The starting design was a helical minibinder directed at an ankyrin repeat-containing protein from Dokdonia. Every structure and binding outcome here was computed, not measured.

Target sequence: MNKFLSIFLFLCIVTTSNAQEFTKDMYLAFKNDNVSALKSHVDLTQTNECFDIKGNPYTLLAVSIKFKSTSIFNHLLSQEKIDLEKTCGGKSALQYAAKYGHLDMLKTLIKKGAITKATPNGRTALDYAKKYKQQEIIDYLSSIK

Starting binder sequence: DYILDKLSDQFFRLEMEALEVPDSEQKRLKELLSEAKRVKNKAIEVRREEGPSKEVDVLIEQYKQLIEQIGIEIAKNPQ

Predicted starting complex, target first:
Amino acid sequence: MNKFLSIFLFLCIVTTSNAQEFTKDMYLAFKNDNVSALKSHVDLTQTNECFDIKGNPYTLLAVSIKFKSTSIFNHLLSQEKIDLEKTCGGKSALQYAAKYGHLDMLKTLIKKGAITKATPNGRTALDYAKKYKQQEIIDYLSSIK
Amino acid sequence: DYILDKLSDQFFRLEMEALEVPDSEQKRLKELLSEAKRVKNKAIEVRREEGPSKEVDVLIEQYKQLIEQIGIEIAKNPQ
């Protein structure tokens, strides 16, 4: 029914954009680095899903790096099906760690098999470290050729 | 350069902090956040189309002022 389009189109458009909502309770969980609180608000077995934050989609792994939520970060990495290369149209986890100068997270990602290849936009983690003047990251990435 | 990106990281943190402000106190804050986002997006657009320019510098200065006002507005409602 083409008029199905008028009613169900609005419902489908309103209810789905392929990104889940990032709520205040999720924000507080990341801010406080609280794995248990996060689990009470989101199913962490869906670790590769995109979440909308103020119009931009992110994986939970990327959010944990943005907030430097180390316990949540390590918990997400423990998930068997974690996709280290997943982006929601933006940066990879490794690129975020390089941008923000989070050396321990960057080392952990590399140890877990994150590869320092260019993303589709042609940039590497080293490129982002240089762009944001993250000297500690630059030194480390240059040292591990 | 990196001024616009650094301001946008600061703006993102303020957007998150704003989630802790009670709904009854959010009218002015929401107006400031919306305007800052508009100015940010315009600065990104002009920078992409024209490169570094006086127009981008003006938009960056407007963005800085809005970020400052947002911080002040959030500070009226300590958590």

The binder laid its first helix across a surface rich in lysines and aromatic rings. At one end, its Tyr2, Asp5 and Asp9 met the target's Lys99, Tyr100, Lys131 and Tyr132. In the middle, its Phe12 and Met16 rested on the target's Ile53 and Phe67, and farther along its Leu19 and Glu20 reached the target's Tyr27. Below, replaced residues are always the binder's, and their contact partners the target's.

## Trial 1

The replacements were phenylalanine 12 to tyrosine, arginine 13 to histidine, glutamate 15 to aspartate and methionine 16 to leucine. Phe12 and Met16 had shared Ile53 and Phe67, Arg13 had grazed Lys66, and Glu15 had touched Lys54. Predicted affinity fell sharply, and no reliable pose emerged. An added hydroxyl and a branched leucine may have fitted the central hydrophobic patch poorly.

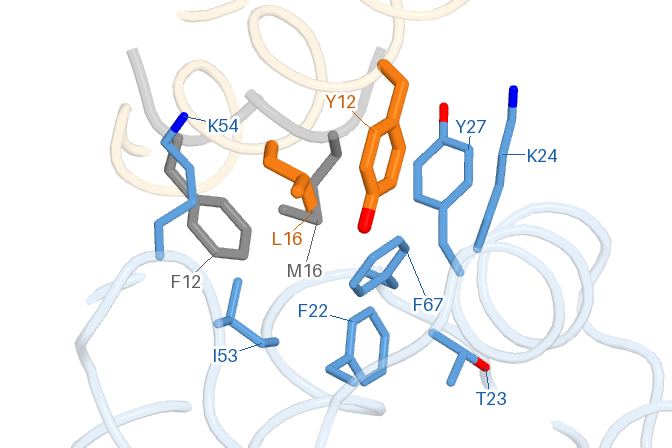
Methionine 16 to leucine and phenylalanine 12 to tyrosine near Tyr27, Ile53 and Phe67, with old side chains gray, new ones orange and target residues blue. Each close-up shows one of several predicted models, with close polar atoms joined by dashes; the discussion ignores those that don't recur across predictions.

## Trial 2

Methionine 16 to phenylalanine altered a contact with Tyr27, Ile53, Lys54 and Phe67, while serine 53 to threonine and aspartate 57 to glutamate lay off the interface. The variant was far inferior by the score and could not be placed confidently. A rigid ring probably could not follow methionine's flexible path.

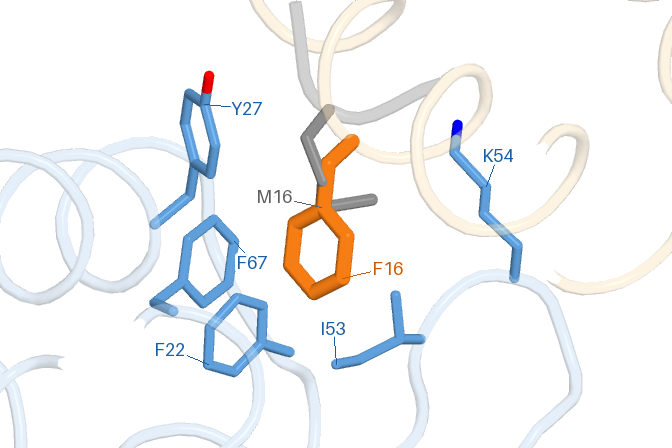
Methionine 16 to phenylalanine near Tyr27, Ile53 and Phe67.

## Trial 3

This trial combined aspartate 5 to asparagine, aspartate 9 to asparagine, glutamate 17 to aspartate and leucine 19 to phenylalanine. The aspartates had paired with Lys131 and Lys99, respectively, Glu17 had brushed Tyr27, and Leu19 had leaned on Lys24 and Tyr27. The set was predicted to be very harmful, leaving the pose uncertain. Neutral amides cannot form salt bridges, a plausible cause.

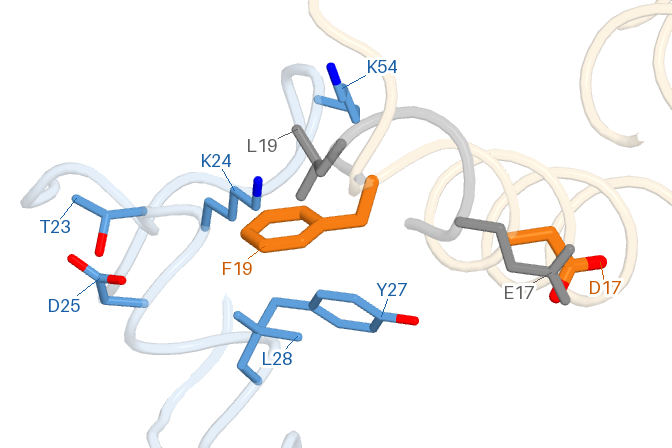
Leucine 19 to phenylalanine and glutamate 17 to aspartate, overlaid on the earlier pose near Lys24 and Tyr27.

## Trial 4

Aspartate 5 to glutamate lengthened the partner of Lys131 and Tyr132. Arginine 13 to asparagine and glutamate 17 to proline changed slight contacts with Lys66 and Tyr27. A much weaker binder was expected, with no dependable pose. Proline lacks a backbone amide hydrogen and may have disrupted the binding helix.

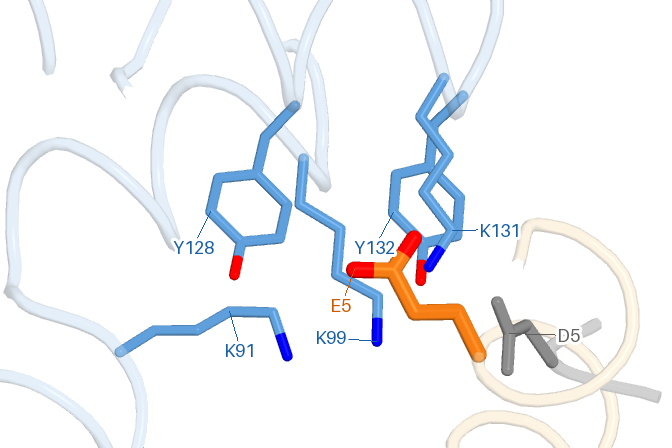
Aspartate 5 to glutamate, overlaid on the earlier pose near Lys131 and Tyr132.

## Trial 5

The replacements were tyrosine 2 to glutamate, phenylalanine 12 to aspartate, arginine 13 to glutamate and glutamate 15 to aspartate. The old residues had met Lys131, the central patch, Lys66 and Lys54, respectively. The change was computed to be strongly unfavorable, and no convincing complex formed. Even among lysines, a charge against Ile53 and Phe67 was probably costly.

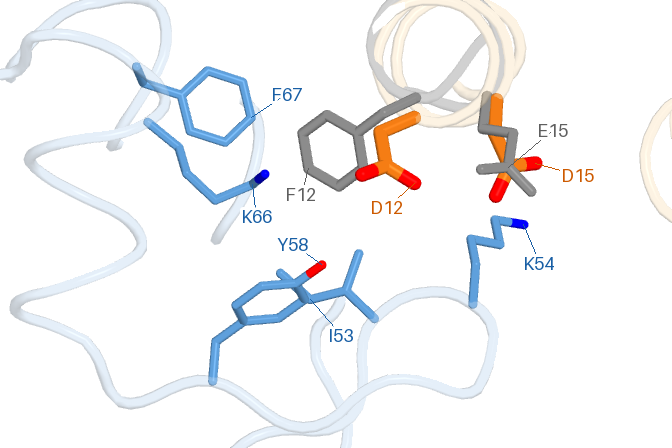
Phenylalanine 12 to aspartate and glutamate 15 to aspartate, overlaid on the earlier pose near Ile53, Lys54 and Phe67.

## Trial 6

Tyrosine 2 to tryptophan and glutamate 15 to asparagine changed the partners of Lys131 and Lys54. Serine 8 to asparagine and phenylalanine 11 to tyrosine involved no lasting contacts. Predicted affinity rose, and this became the running best.

Trp2 spread across Arg123, Tyr128, Lys131 and Tyr132, Asn15 kept Lys54, Tyr11 grazed Lys54 and Asn56, and Asn8 stayed free. The binder's Asp5 traded Lys131 for Lys91 and Lys99, its Asp1 gained a salt bridge to Arg123, and its Met16 left Ile53. The broad indole plausibly helped by covering aromatic rings and long basic side chains, though it was not tested alone.

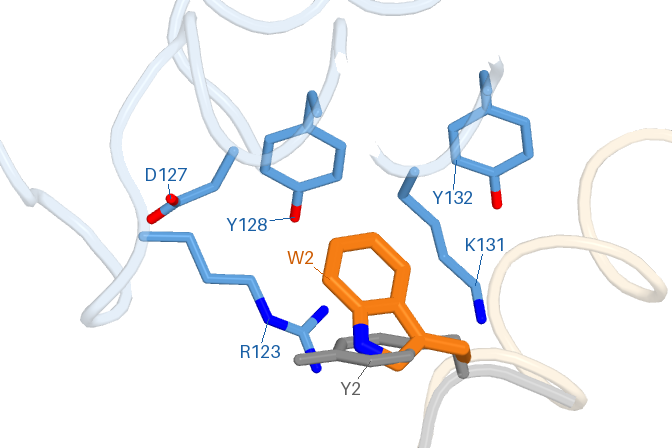
Tyrosine 2 to tryptophan near Arg123, Tyr128, Lys131 and Tyr132, with the old binder overlaid on the new pose.

## Trial 7

Lysine 6 to arginine, at a glancing contact with Tyr132, came with serine 53 to threonine and tyrosine 63 to phenylalanine, both off the interface. The set was predicted to be harmless but no real gain, and was not kept. Arg6 still only brushed Tyr132, and the others found no partner.

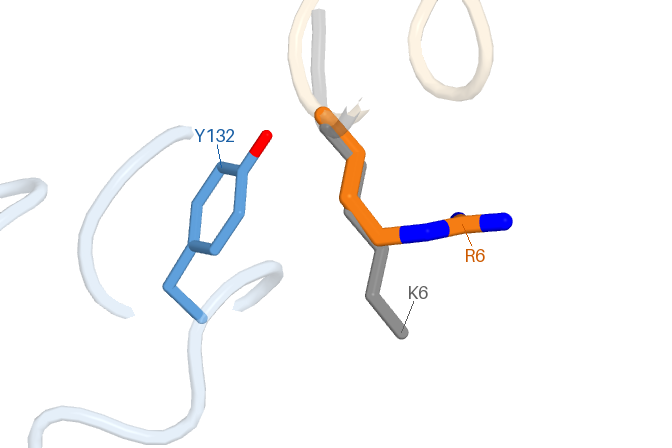
Lysine 6 to arginine beside Tyr132.

## Trial 8

The replacements were aspartate 5 to isoleucine, aspartate 9 to glutamate and glutamate 20 to serine. Asp5 had paired with Lys91 and Lys99, Asp9 with Lys66 and Lys99, and Glu20 with Lys31. Predicted affinity fell steeply, with no trustworthy pose. Removing acids at both ends of the helix likely left target lysines unpaired.

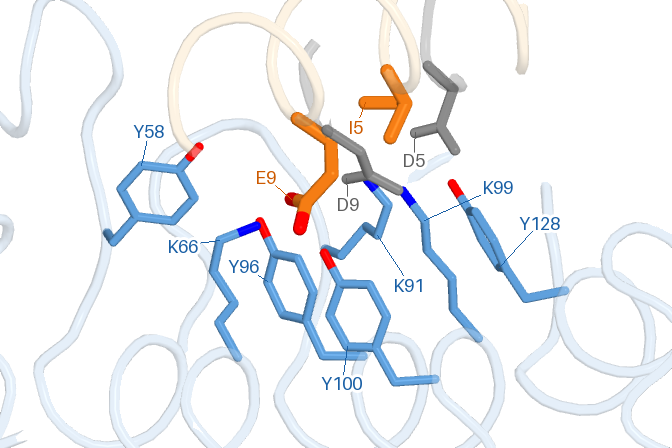
Aspartate 5 to isoleucine and aspartate 9 to glutamate, overlaid on the earlier pose near Lys91, Lys99 and Tyr100.

## Trial 9

Aspartate 5 to tyrosine, asparagine 15 to glutamate and methionine 16 to isoleucine came next. Asp5 had bridged Lys91 and Lys99, Asn15 had touched Lys54, and Met16 had nestled against Phe22, Tyr27 and Phe67. The result was far inferior by the score, its placement unresolved. Glu15 had been tolerated at the start, so the lost acid or branched isoleucine seemed likelier causes.

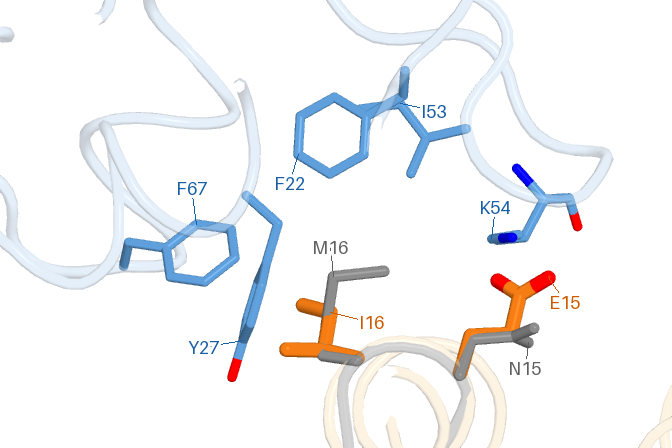
Methionine 16 to isoleucine and asparagine 15 to glutamate, overlaid on the earlier pose near Tyr27, Lys54 and Phe67.

## Trial 10

This trial joined aspartate 1 to arginine, aspartate 9 to proline, phenylalanine 12 to arginine and lysine 40 to arginine. The old residues had engaged Arg123, Lys66 and Lys99, the central patch, and Asn56, respectively. The combination was computed to be highly unfavorable and yielded no credible pose. Added positive charge facing a basic surface and a proline within the helix were both plausible causes.

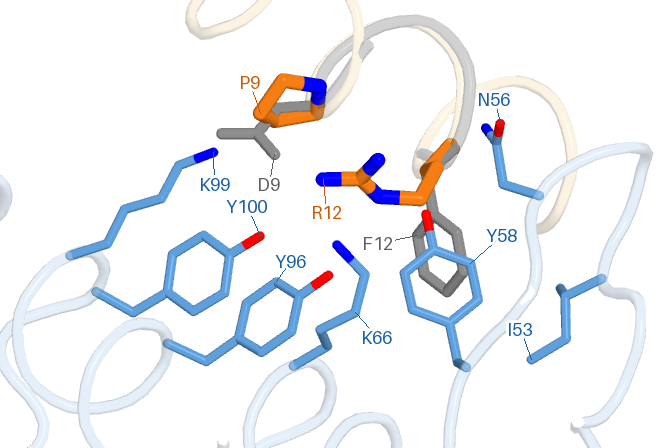
Phenylalanine 12 to arginine and aspartate 9 to proline, overlaid on the earlier pose near Ile53, Lys66 and Lys99.

## Trial 11

The replacements were tryptophan 2 to tyrosine, lysine 6 to glutamate, aspartate 9 to glutamate and methionine 16 to phenylalanine. Trp2 had covered the Tyr128 region, Lys6 had grazed Tyr132, Asp9 had held Lys66 and Lys99, and Met16 had met Phe22, Tyr27 and Phe67. This was expected to be a far weaker binder, with no settled pose. As in trial 2, a ring at position 16 was suspect.

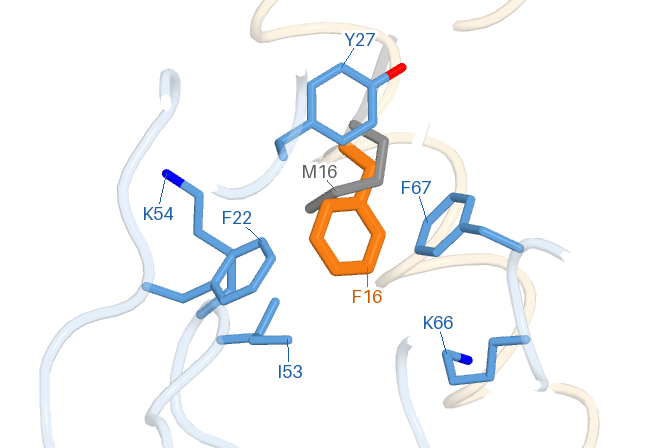
Methionine 16 to phenylalanine near Phe22, Tyr27 and Phe67.

## Trial 12

The trial made aspartate 1 to tyrosine, leucine 19 to glutamine, glutamate 20 to isoleucine and lysine 40 to histidine. Asp1 had paired with Arg123, Leu19 had met Lys24 and Tyr27, Glu20 had bonded to Tyr27 and Lys31, and Lys40 to Asn56. Predicted affinity fell, though the pose survived.

Tyr1 lay against Arg123 and Tyr128, Ile20 against Tyr27 and Leu28, and the binder's Gln62 bonded to Lys54 and Asn56. Gln19 made only faint contacts and His40 none that lasted. The new contacts apparently did not repay the lost salt bridges.

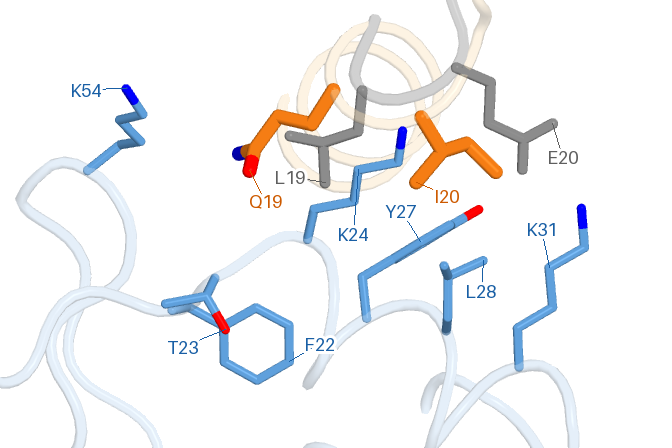
Glutamate 20 to isoleucine and leucine 19 to glutamine near Lys24, Tyr27 and Lys31.

## Trial 13

Aspartate 1 to isoleucine and aspartate 5 to tyrosine changed the partners of Arg123, Lys91 and Lys99, and leucine 19 to arginine that of Lys24 and Tyr27. The set was predicted to be severely harmful, without a reliable pose. Losing acids while adding a positive charge probably spoiled the electrostatic match.

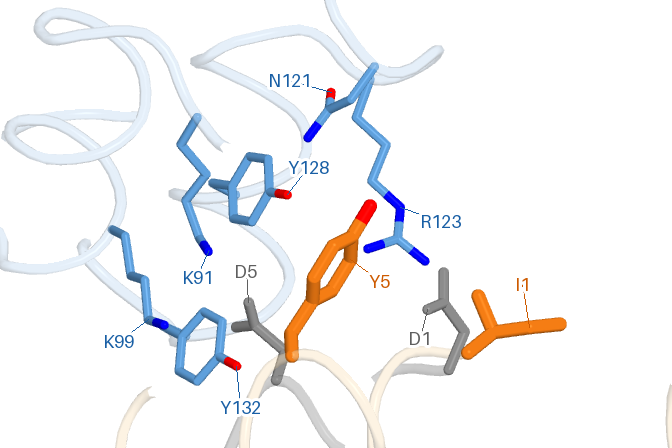
Aspartate 5 to tyrosine and aspartate 1 to isoleucine, overlaid on the earlier pose near Lys91, Lys99 and Arg123.

## Trial 14

Lysine 6 to arginine, at the light Tyr132 contact, was joined by valine 39 to phenylalanine and isoleucine 44 to glutamate, second-helix positions without target partners. The variant was superior by the score and became the running best.

Arg6 now lay against Tyr132, though near the like-charged Lys131, while Phe39 and Glu44 stayed off the target. The binder's Gln62 gained a hydrogen bond to Asn56, and its Leu19 left Lys24 and Tyr27. Arg6 had brought no gain in trial 7, so the second-helix replacements may have acted indirectly. The contacts did not settle the cause.

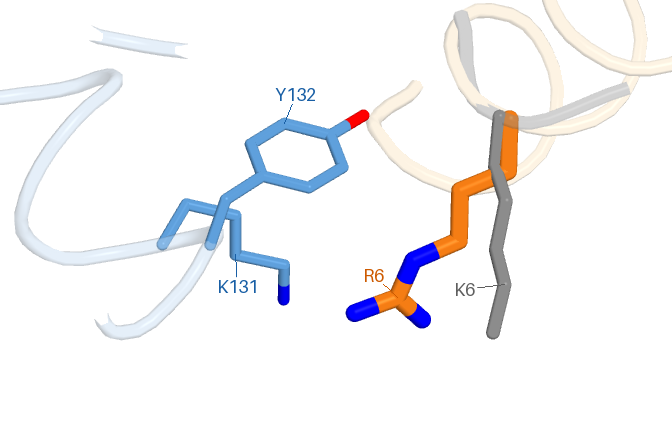
Lysine 6 to arginine near Lys131 and Tyr132.

## Trial 15

Isoleucine 3 to glutamate, valine 58 to lysine and glutamine 69 to glutamate all changed residues with no lasting target contact. Predicted affinity was essentially unchanged, and the running best stood. Lys58 hydrogen-bonded to Asn56 and the Gly55 backbone, Glu69 paired with Lys54, and Glu3 stayed free. Such peripheral polar bonds may gain little over contact with water.

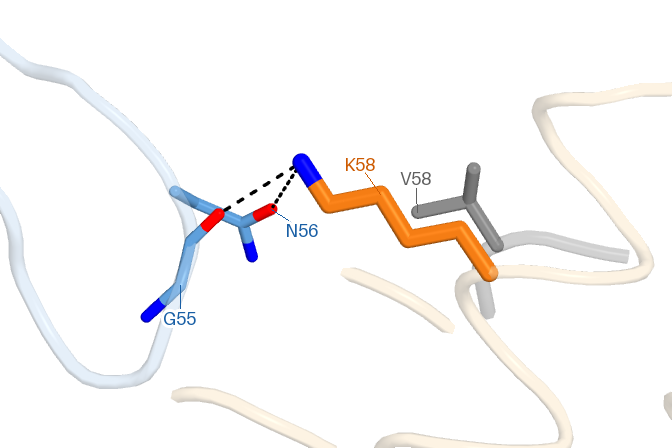
Valine 58 to lysine near Gly55 and Asn56.

## Trial 16

The replacements were tryptophan 2 to tyrosine, aspartate 9 to glutamate, tyrosine 11 to leucine and glutamate 68 to lysine. Trp2 had covered the Tyr128 region, Asp9 had held Lys99 and Tyr100, Tyr11 had bonded to the Lys54 backbone, and Glu68 had no partner. The change was computed to be very unfavorable, and the pose became doubtful. Shrinking one aromatic contact and removing another may have loosened the helix.

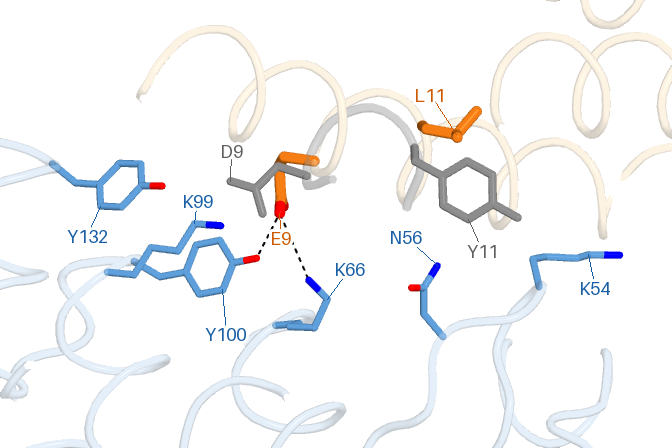
Aspartate 9 to glutamate and tyrosine 11 to leucine near Lys54, Lys99 and Tyr100.

## Trial 17

Arginine 6 to valine, asparagine 15 to glutamine and methionine 16 to glutamine altered contacts with Tyr132, Lys54 and the aromatic cluster around Phe67, respectively. Predicted affinity fell heavily, and no placement was convincing. Glutamine approaches methionine in length, but its polar amide probably suited those rings poorly.

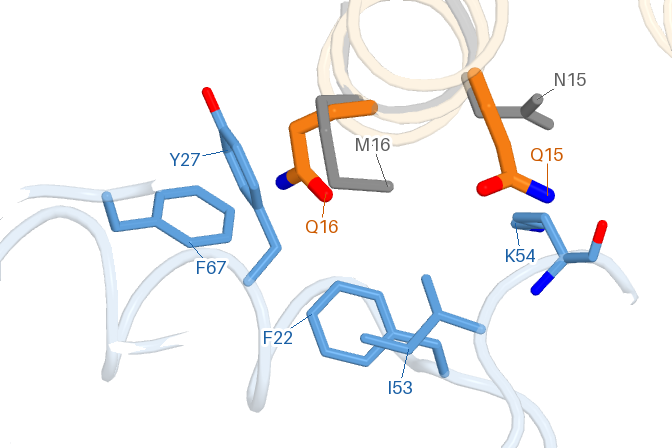
Methionine 16 to glutamine and asparagine 15 to glutamine, overlaid on the earlier pose near Phe22, Lys54 and Phe67.

## Trial 18

This trial combined aspartate 9 to glutamate, tyrosine 11 to phenylalanine, leucine 19 to isoleucine and glutamate 20 to aspartate. Asp9 had held Lys99 and Tyr100, Tyr11 Lys54, Leu19 Phe22 and Lys54, and Glu20 Tyr27 and Lys31. A weaker binder was expected, though the pose held.

Both acids kept their partners, and Glu9 added Lys66, so that replacement alone seemed unlikely to explain earlier collapses. Ile19 shifted to Lys24 and Tyr27, and the binder's Trp2 also reached Asp127. Phe11 still touched Lys54 but lost the backbone hydrogen bond, one possible cost.

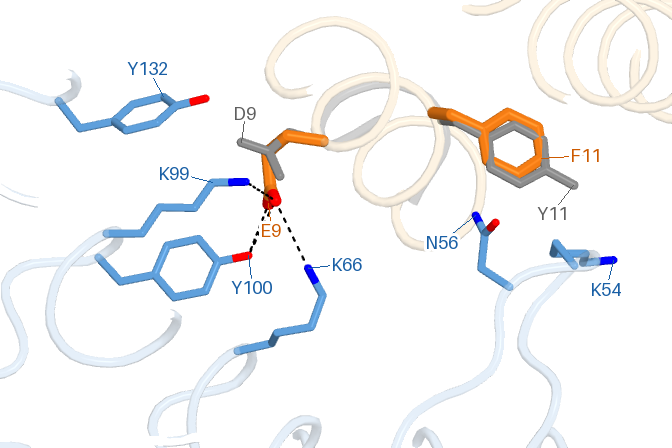
Aspartate 9 to glutamate and tyrosine 11 to phenylalanine near Lys54, Lys66 and Lys99.

## Trial 19

The replacements were tryptophan 2 to phenylalanine, phenylalanine 12 to isoleucine, asparagine 15 to glutamate and glutamate 20 to alanine. The old residues had engaged the Tyr128 region, the central patch, Lys54, and Tyr27 and Lys31, respectively. The variant was far inferior by the score and lacked a dependable pose. Smaller side chains at both ends and the middle likely gave up too much contact.

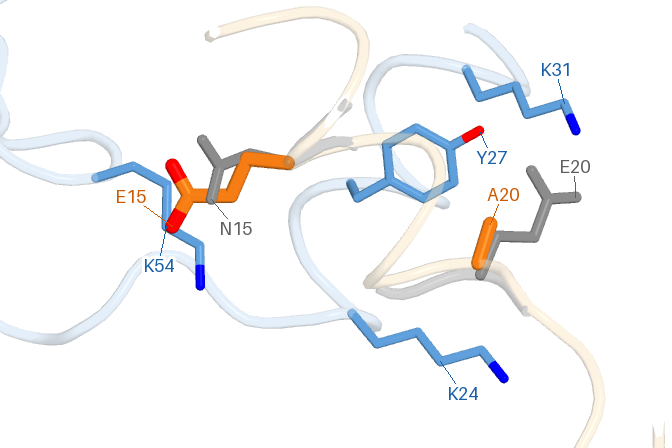
Glutamate 20 to alanine and asparagine 15 to glutamate, overlaid on the earlier pose near Tyr27, Lys31 and Lys54.

## The final design

The best design came from trial 14 and carried Trp2, Asn8, Tyr11 and Asn15 from trial 6, plus Arg6, Phe39 and Glu44. It was far superior to the start by the score, with a confidently predicted interface.

Final binder sequence: DWILDRLNDQYFRLNMEALEVPDSEQKRLKELLSEAKRFKNKAEEVRREEGPSKEVDVLIEQYKQLIEQIGIEIAKNPQ

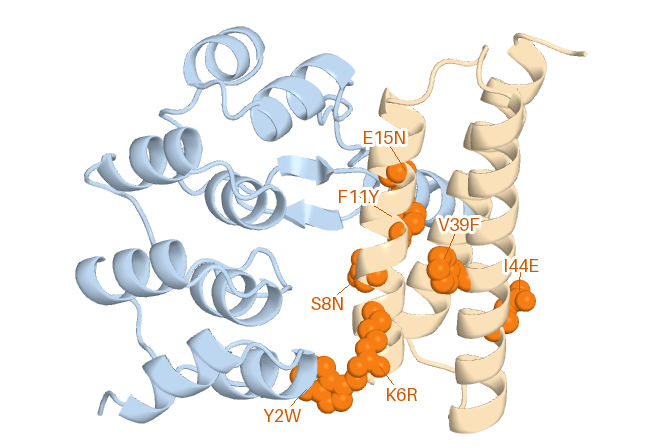
The final complex, with the target pale blue, the binder pale orange and side chains that differ from the start as orange spheres.

The predictions favored a helix with a hydrophobic middle flanked by acids, although replacements always came in groups and individual roles remain inferences. On the binder, they favored tryptophan at position 2 against the target's Arg123, Tyr128, Lys131 and Tyr132, phenylalanine at 12 against Ile53, Tyr58, Lys66 and Phe67, and flexible, nonpolar methionine at 16 against Phe22, Tyr27 and Phe67. They also favored aspartates at 5 and 9 for the target's Lys91, Lys99, Tyr100 and Tyr132, and glutamate at 20 for its Tyr27 and Lys31. The binder's Tyr11, Asn15 and Leu19 supplied supporting contacts around the target's Lys54.

Every variant that replaced the binder's Asp5, Phe12, Met16 or Trp2 lost its reliable pose. The predictions also argued against proline in the binding helix, neutralizing its contacting acids and placing arginine at positions 1, 12 or 19, while extra polar bonds at the rim brought no clear gain.